Interviewer: How does an antibody grip a surface where exposed hydrophobic side chains lie among many acidic ones and a few lysines? That is the problem at this site on a cytoplasmic protein from Bacillus.

The target sequence is: MNFKDYKVCHIYGQQMWHDQAIIIGNKEGLEQLRDMIDLALNENQSEDVFFPVDFEGYTLKIMCVEDDDKLEHLSLPYYDENYYTKSDDEISPENILKKST

The starting antibody Fv is: VH: DVQLQESGPSLVKPSQTLSLTCSVTGDSIEPGVWSWIRKFPGNRLEYMGYVLAGDETKYNPSLKSRISITRDTSKNQYYLDLNSVTTEDTATYYCANFFLDYWGQGTLVTVSA VL: DIVLTQSPATLSVTPGNSVSLSCRASQSVFKNLHWYQQKSHESPRLLIKYADKLESGIPSRFRGRGRGTRFRLSINSVETEDFGMYFCQQSLKAIRTFGGGTKLEIK

Here is the predicted structure of the unmutated complex.
Amino acid sequence: MNFKDYKVCHIYGQQMWHDQAIIIGNKEGLEQLRDMIDLALNENQSEDVFFPVDFEGYTLKIMCVEDDDKLEHLSLPYYDENYYTKSDDEISPENILKKST
Amino acid sequence: DVQLQESGPSLVKPSQTLSLTCSVTGDSIEPGVWSWIRKFPGNRLEYMGYVLAGDETKYNPSLKSRISITRDTSKNQYYLDLNSVTTEDTATYYCANFFLDYWGQGTLVTVSA
Amino acid sequence: DIVLTQSPATLSVTPGNSVSLSCRASQSVFKNLHWYQQKSHESPRLLIKYADKLESGIPSRFRGRGRGTRFRLSINSVETEDFGMYFCQQSLKAIRTFGGGTKLEIK
């Protein structure tokens, strides 16, 4: 199988406190990720479809949040099984760029 | 080889819904990302949107809430519905894969009273 | 939206001569820029992907160059089969956009 024309990228997220997060892709996939990061830095967000090796495409969203108050309340990407405390002010990833109201 | 073929009516009246089918052969549509594009008189191309697994969609904002792209993996087909058409929607409609290297032959749809 | 501006709108050429077509993007698309040919009554055909990669089955007289906001498609020694429309297309944003096209016609 020739992956050279496909932007292959796997993203393995952190699950537990201090777990590794791992990104593995071919050159074309990592170049797409770089270009999308640059776009998000300029326009606050970017979104496109990425492909794992089985070609089951998935949407990747990258969001640049410049509001420190929103970042302070962003939900953590992992659980700390010893100290799980949910704040009333917690903002989920899908809501981080939405306006308050 | 992957092949795409558009089908549907060639004439639609204003205010009606334009509905097209893309039949895909040579590969399953289940894992892929599938697009609709149209070409207006005067050779302007417009990317309309796509659908992928889980029926997730992304649409050109220029089409607002008028557009719907759906799929039926059991028939290996995906569909375009464009609501409330006007004569400005007269175009040749293409289905294509996500990478835009495989295109259907195109179908001319004329919107006229 | 990323606007792609192609120039010239029409290019008249005698077969055997070489031509160059321009595509300018309203913002950097890096190398996420592709070139298509469309002849009358045919579907678009991909020629060049990612600015400078020749698609399989496309003659080597076609060459793409550029990055960022400025791109060119060159055709060395134009053949009669090359006449038709040429479009650039960006893939940086999920909603792709196309240039307005350059018509290549016989002089």

Designer: It has to cover the oily patches while leaving charges paired or in water. The structures and binding changes here all come from computational prediction, with no laboratory measurement. Numbering is sequential along each chain; binder residues are marked heavy or light, and the rest are the target's.

Interviewer: What does the first round give, with light Gln27Asn + Tyr50Trp + Lys93Arg + Arg96Asn, spread across the three light loops?

Designer: It scores below the start, which remains the running best. Originally, light Gln27 and Lys93 engage target Glu43, light Tyr50 rests against target Lys7, and light Arg96 pairs with target Asp48. Removing that last positive charge may hurt, but the variant has no reliable placement, so no single replacement can be blamed.

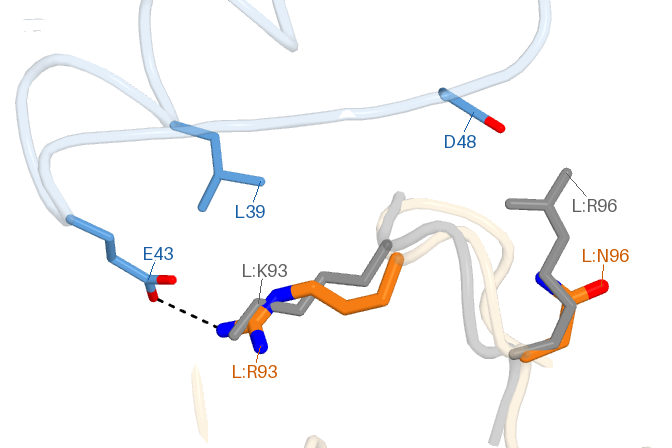
Light Lys93Arg + Arg96Asn with target Leu39, Glu43 and Asp48, showing old side chains in gray, new ones in orange and target residues in blue. These views use one predicted model apiece and draw its polar contacts as dashes; the text goes by what most predictions agree on, which may be fewer bonds.

Interviewer: And light Phe30Met + Asn32His + Leu92Ile + Arg96Leu, in CDR-L1 and CDR-L3?

Designer: Predicted affinity is lower, so the start stays. There, light Phe30, Asn32 and Leu92 gather around Asp35 on a target helix, and light Arg96 supplies its salt bridge. The model cannot dock this variant with confidence. Both rounds remove that arginine, which suggests it matters without proving it.

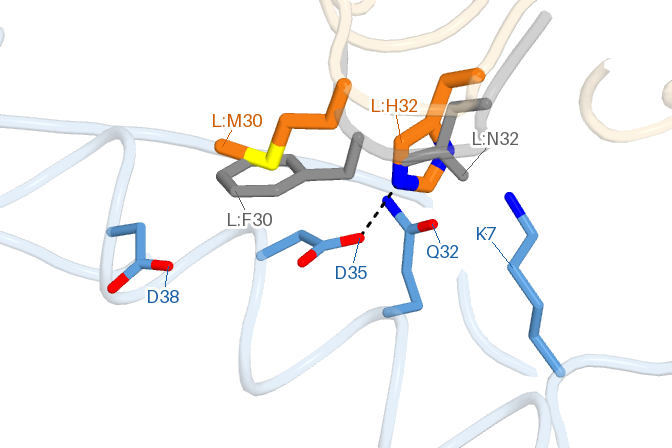
Light Asn32His + Phe30Met with target Lys7, Gln32, Asp35 and Asp38.

Interviewer: What about heavy Asp101Val, in CDR-H3?

Designer: It scores about level with the start and is not kept. Neither side chain makes a consistent target contact, which may be why losing the charge matters little.

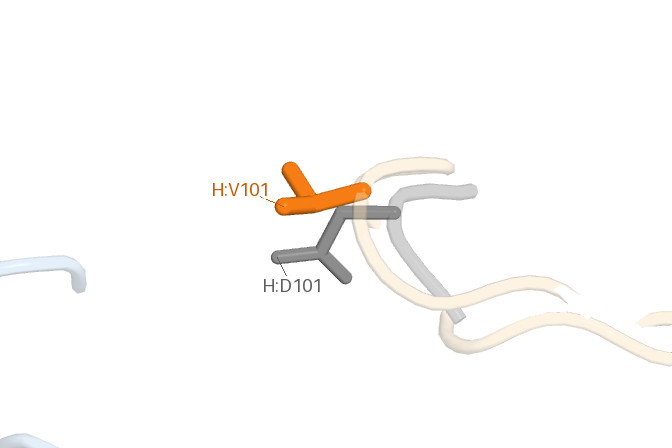
Heavy Asp101Val, with no target residue near enough to draw.

Interviewer: How does light Tyr50Asp, in CDR-L2, fare?

Designer: It is more likely to bind, by the model, and becomes the running best. The tyrosine lies against target Lys7, whereas the aspartate forms a salt bridge with it. That charge match seems to outweigh two losses: the hydrogen bond from light Asn32 to the same lysine, and the bridge from light Lys49 to target Asp5.

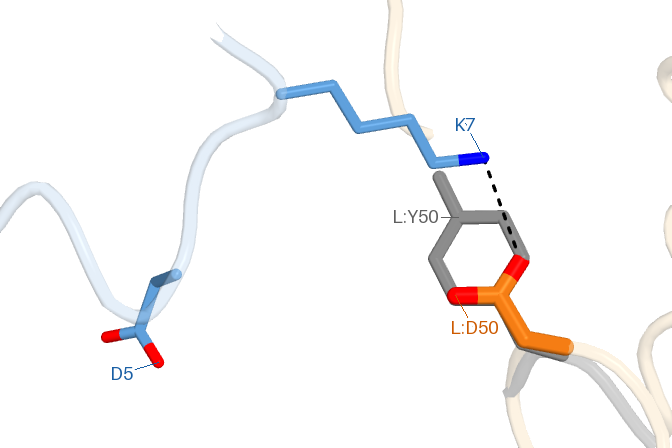
Light Tyr50Asp with target Asp5 and Lys7.

Interviewer: What happens on adding heavy Asp101Val + light Phe30Tyr + light Lys49Tyr + light Ala94Phe?

Designer: Predicted affinity is far higher, and all four carry forward. Light Tyr30 keeps the packing against target Asp35 and Asp38 and adds a hydrogen bond to Asp38. In the framework, light Lys49 only grazes target Asp5, while the tyrosine settles against Met1 and Tyr6. Heavy Val101 brushes Met1. In CDR-L3, light Phe94 merely skims target Glu47 and Asp48, where the alanine sits against Asp48.

Elsewhere, heavy Phe99 and Tyr102 gain contact with target Phe3, and heavy Asp27 pairs with target Lys4, although light Asp50 loses its salt bridge. Better coverage of the target's hydrophobic N-terminal residues plausibly explains the gain, but the credit belongs to the set.

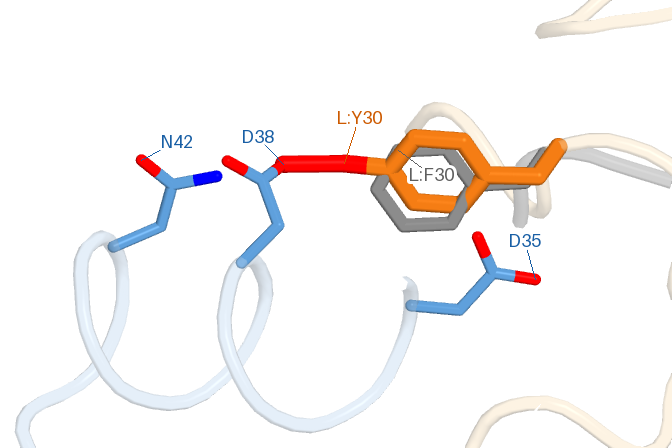
Light Phe30Tyr with target Asp35, Asp38 and Asn42.

Interviewer: And heavy Glu56Asp, in CDR-H2?

Designer: That scores below the running best and is dropped. The glutamate sits near the like charge of target Glu47 but hydrogen-bonds to Thr59. The shorter aspartate does neither, and a backbone hydrogen bond between heavy Gly32 and target Phe55 also goes. Those bonds may be worth more than the relief from repulsion.

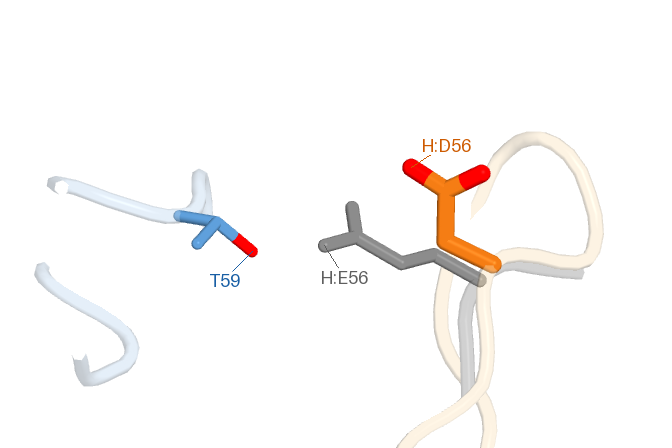
Heavy Glu56Asp with target Thr59.

Interviewer: What does light Ser91Gly do in CDR-L3?

Designer: Predicted affinity is essentially unchanged, so serine stays. Either residue only grazes target Asp48, and closer contact between heavy Val101 and target Met1 brings no clear benefit.

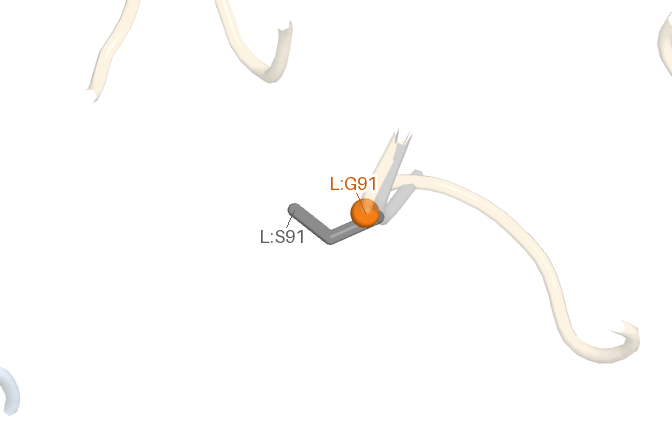
Light Ser91Gly, with no target residue within drawing range.

Interviewer: How about the charge reversal light Glu55Arg, in CDR-L2?

Designer: It is about as likely to bind, by the model, and is not adopted. The glutamate hydrogen-bonds to the backbone of target Met1, while the arginine finds no lasting partner. Light Ser56 loses its bond to that backbone too. The contacts don't explain why this costs so little.

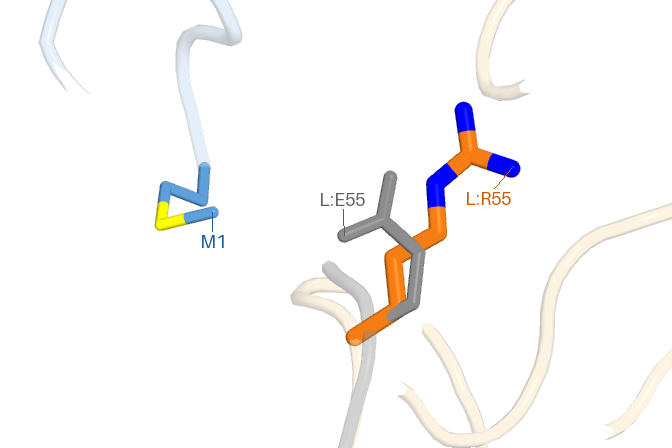
Light Glu55Arg with target Met1.

Interviewer: And light Ser56Thr + Leu92Met, in CDR-L2 and CDR-L3?

Designer: The pair scores below the running best and is set aside. Threonine loses the serine's bond to target Met1, while methionine keeps the leucine's contact with target Leu39 and adds Asp35. The same bond disappears harmlessly in the previous round, so the flexible methionine may be responsible, but neither replacement is tested alone.

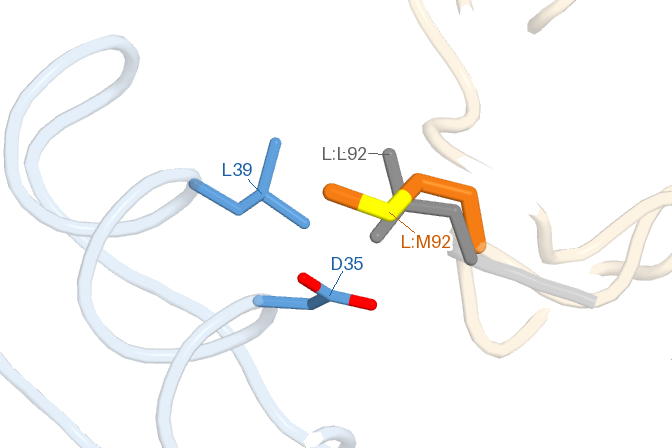
Light Leu92Met with target Asp35 and Leu39.

Interviewer: What comes of heavy Phe98Leu, in CDR-H3?

Designer: Binding is less likely, by the model, so phenylalanine stays. Its ring spans target Val49 and Phe51, whereas leucine reaches only Phe51. The bond from light Ser56 to target Met1 also goes. The smaller side chain probably leaves part of this hydrophobic patch uncovered.

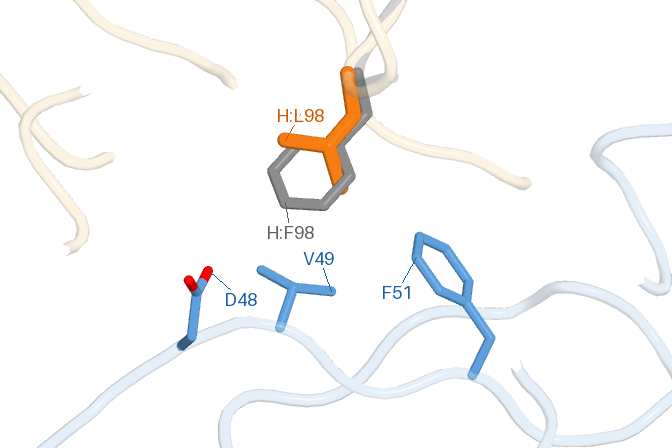
Heavy Phe98Leu with target Asp48, Val49 and Phe51.

Interviewer: What about heavy Tyr50Ile + Glu56Asp, both in CDR-H2?

Designer: Together they score above the running best and take its place. Isoleucine touches target Val49 more lightly than tyrosine does, and the bonds to target Thr59 and Phe55 are lost again. However, light Phe94 now rests against target Asp48, and heavy Val101 against Met1. Since heavy Glu56Asp alone lowers predicted affinity in the same background, the isoleucine makes the difference, perhaps by leaving room for other residues to settle closer.

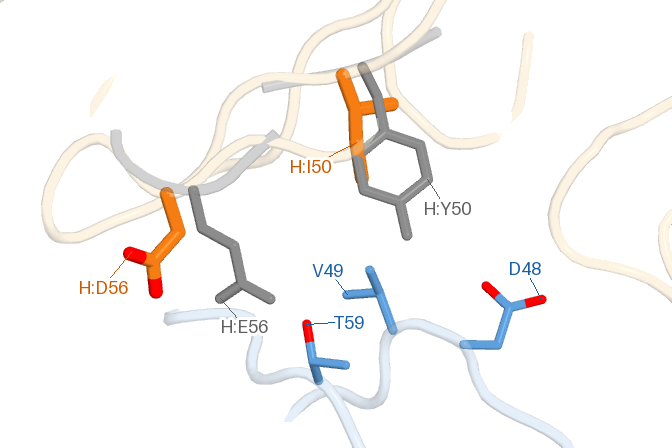
Heavy Tyr50Ile + Glu56Asp with target Asp48, Val49 and Thr59.

Interviewer: How does the design respond to heavy Glu30Lys + heavy Val101Asp + light Tyr30Phe + light Phe94Ala?

Designer: Its predicted affinity is far lower, and none is kept. The CDR-H1 lysine removes a repulsion with target Glu56, but heavy Asp101 gives up the contact with Met1, and the antibody docks differently. Light residue 30 moves from the target helix to Val49 and Thr59, and light residue 94 from Asp48 to Phe55 and Glu56. Three replacements undo earlier accepted ones, which may jointly help set the orientation.

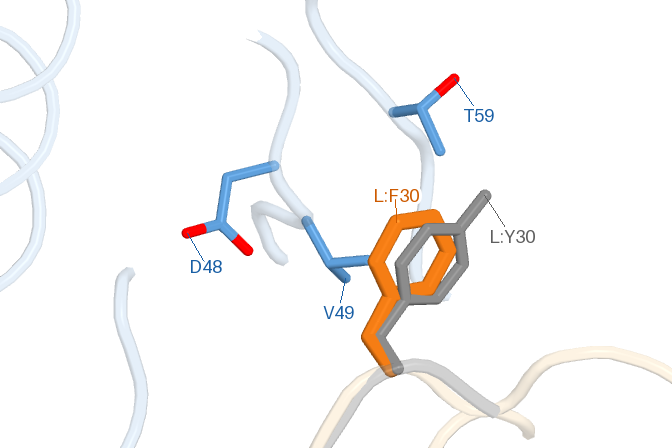
Light Tyr30Phe with target Asp48, Val49 and Thr59, the old binder overlaid on the new pose.

Interviewer: And light Asn32Gln, in CDR-L1?

Designer: It scores far below the running best, so asparagine stays. The asparagine hydrogen-bonds to target Asp35; with glutamine, the binding orientation changes and the side chain lies against Val49 and Phe51. The amide is the same, so the extra methylene presumably fits poorly beside the helix.

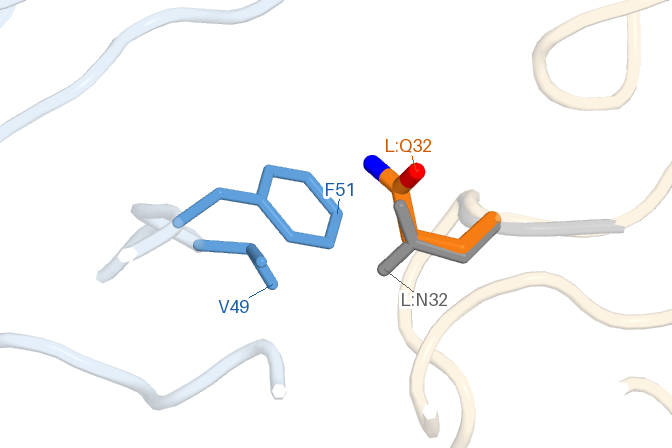
Light Asn32Gln with target Val49 and Phe51, the old binder overlaid on the new pose.

Interviewer: What follows from heavy Pro31Gly + heavy Phe98Tyr + light Lys93Arg + light Phe94Ala?

Designer: The model finds it far less likely to bind, and the running best stands. In CDR-H1, glycine loses the proline's contacts with target Phe55 and Glu56. Heavy residue 98 leaves Val49 and Phe51 for Phe55. Light residue 93 trades Leu39 and its Glu43 salt bridge for a bond to the Gly57 backbone, and light residue 94 shifts from Asp48 to Phe55 and Glu56. A looser loop or a hydroxyl in an oily patch could contribute, but this round cannot separate the causes.

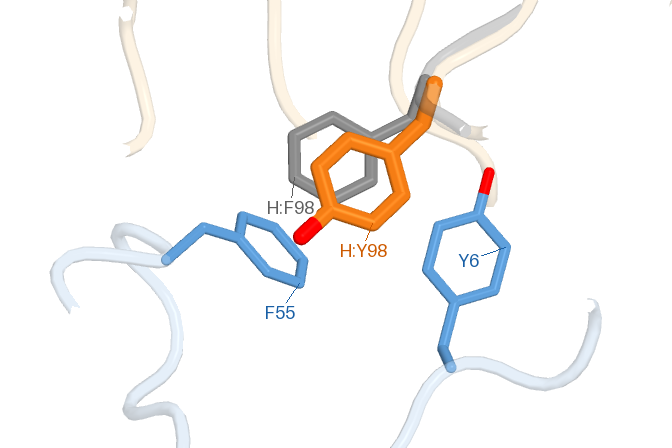
Heavy Phe98Tyr with target Tyr6 and Phe55, the old binder overlaid on the new pose.

Interviewer: And heavy Leu52Ile + light Tyr49Phe + light Lys53Glu + light Ser56Pro, in and beside the second loops?

Designer: Predicted affinity is much lower, and the set is discarded. Heavy residue 52 only skims the target either way. Light residue 49 moves from target Met1 and Tyr6 to Phe3, light Glu53 loses the lysine's bridge to Glu28, and light Pro56 loses the hydrogen bond to Met1. Light Asp50 regains its Lys7 bridge, but heavy-chain contacts with Met1, Lys4 and Tyr6 go. The charge reversal and the disturbed N-terminal grip are both plausible causes.

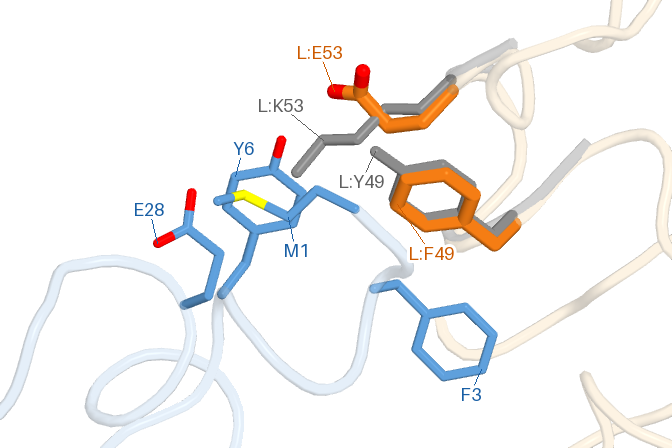
Light Tyr49Phe + Lys53Glu with target Met1, Phe3, Tyr6 and Glu28.

Interviewer: Which design is best overall?

Designer: The one from round eleven, with heavy Tyr50Ile + Glu56Asp + Asp101Val and light Phe30Tyr + Lys49Tyr + Tyr50Asp + Ala94Phe. It scores far above the start, and its interface is confidently predicted.

Its sequence is: VH: DVQLQESGPSLVKPSQTLSLTCSVTGDSIEPGVWSWIRKFPGNRLEYMGIVLAGDDTKYNPSLKSRISITRDTSKNQYYLDLNSVTTEDTATYYCANFFLVYWGQGTLVTVSA VL: DIVLTQSPATLSVTPGNSVSLSCRASQSVYKNLHWYQQKSHESPRLLIYDADKLESGIPSRFRGRGRGTRFRLSINSVETEDFGMYFCQQSLKFIRTFGGGTKLEIK

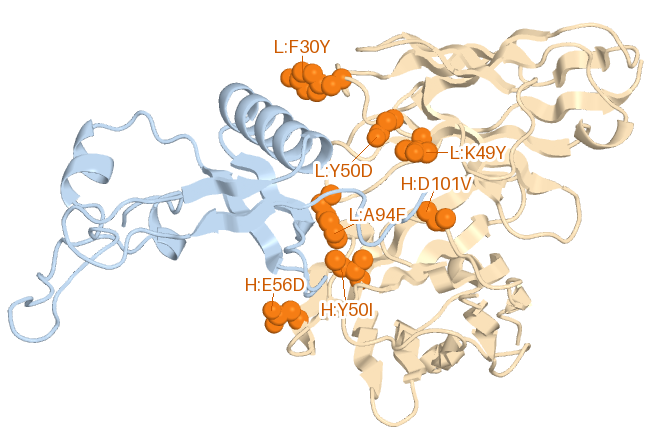
The whole final complex, with the target pale blue, the binder pale orange and side chains that differ from the start as orange spheres.

Interviewer: So what does this target want from a binder?

Designer: The predictions favor a hydrophobic center: heavy Phe98 across target Val49 and Phe51, with heavy Phe99, Val101 and Tyr102 and light Tyr49 covering target Met1, Phe3 and Tyr6. They favor light Tyr30 and the short amide of light Asn32 against the helix, light Asp50 beside target Tyr6, and isoleucine over tyrosine at heavy position 50, at least alongside heavy Asp56.

Around these, the preferred design matches charges: heavy Lys58 and light Lys53, Lys93 and Arg96 meet target Glu47, Glu28, Glu43 and Asp48 respectively, and heavy Asp27 meets target Lys4. The predictions argue against lengthening light Asn32, shrinking heavy Phe98 or shortening heavy Glu56 on its own. They also disfavor giving up those salt bridges, though that evidence comes only from combined replacements.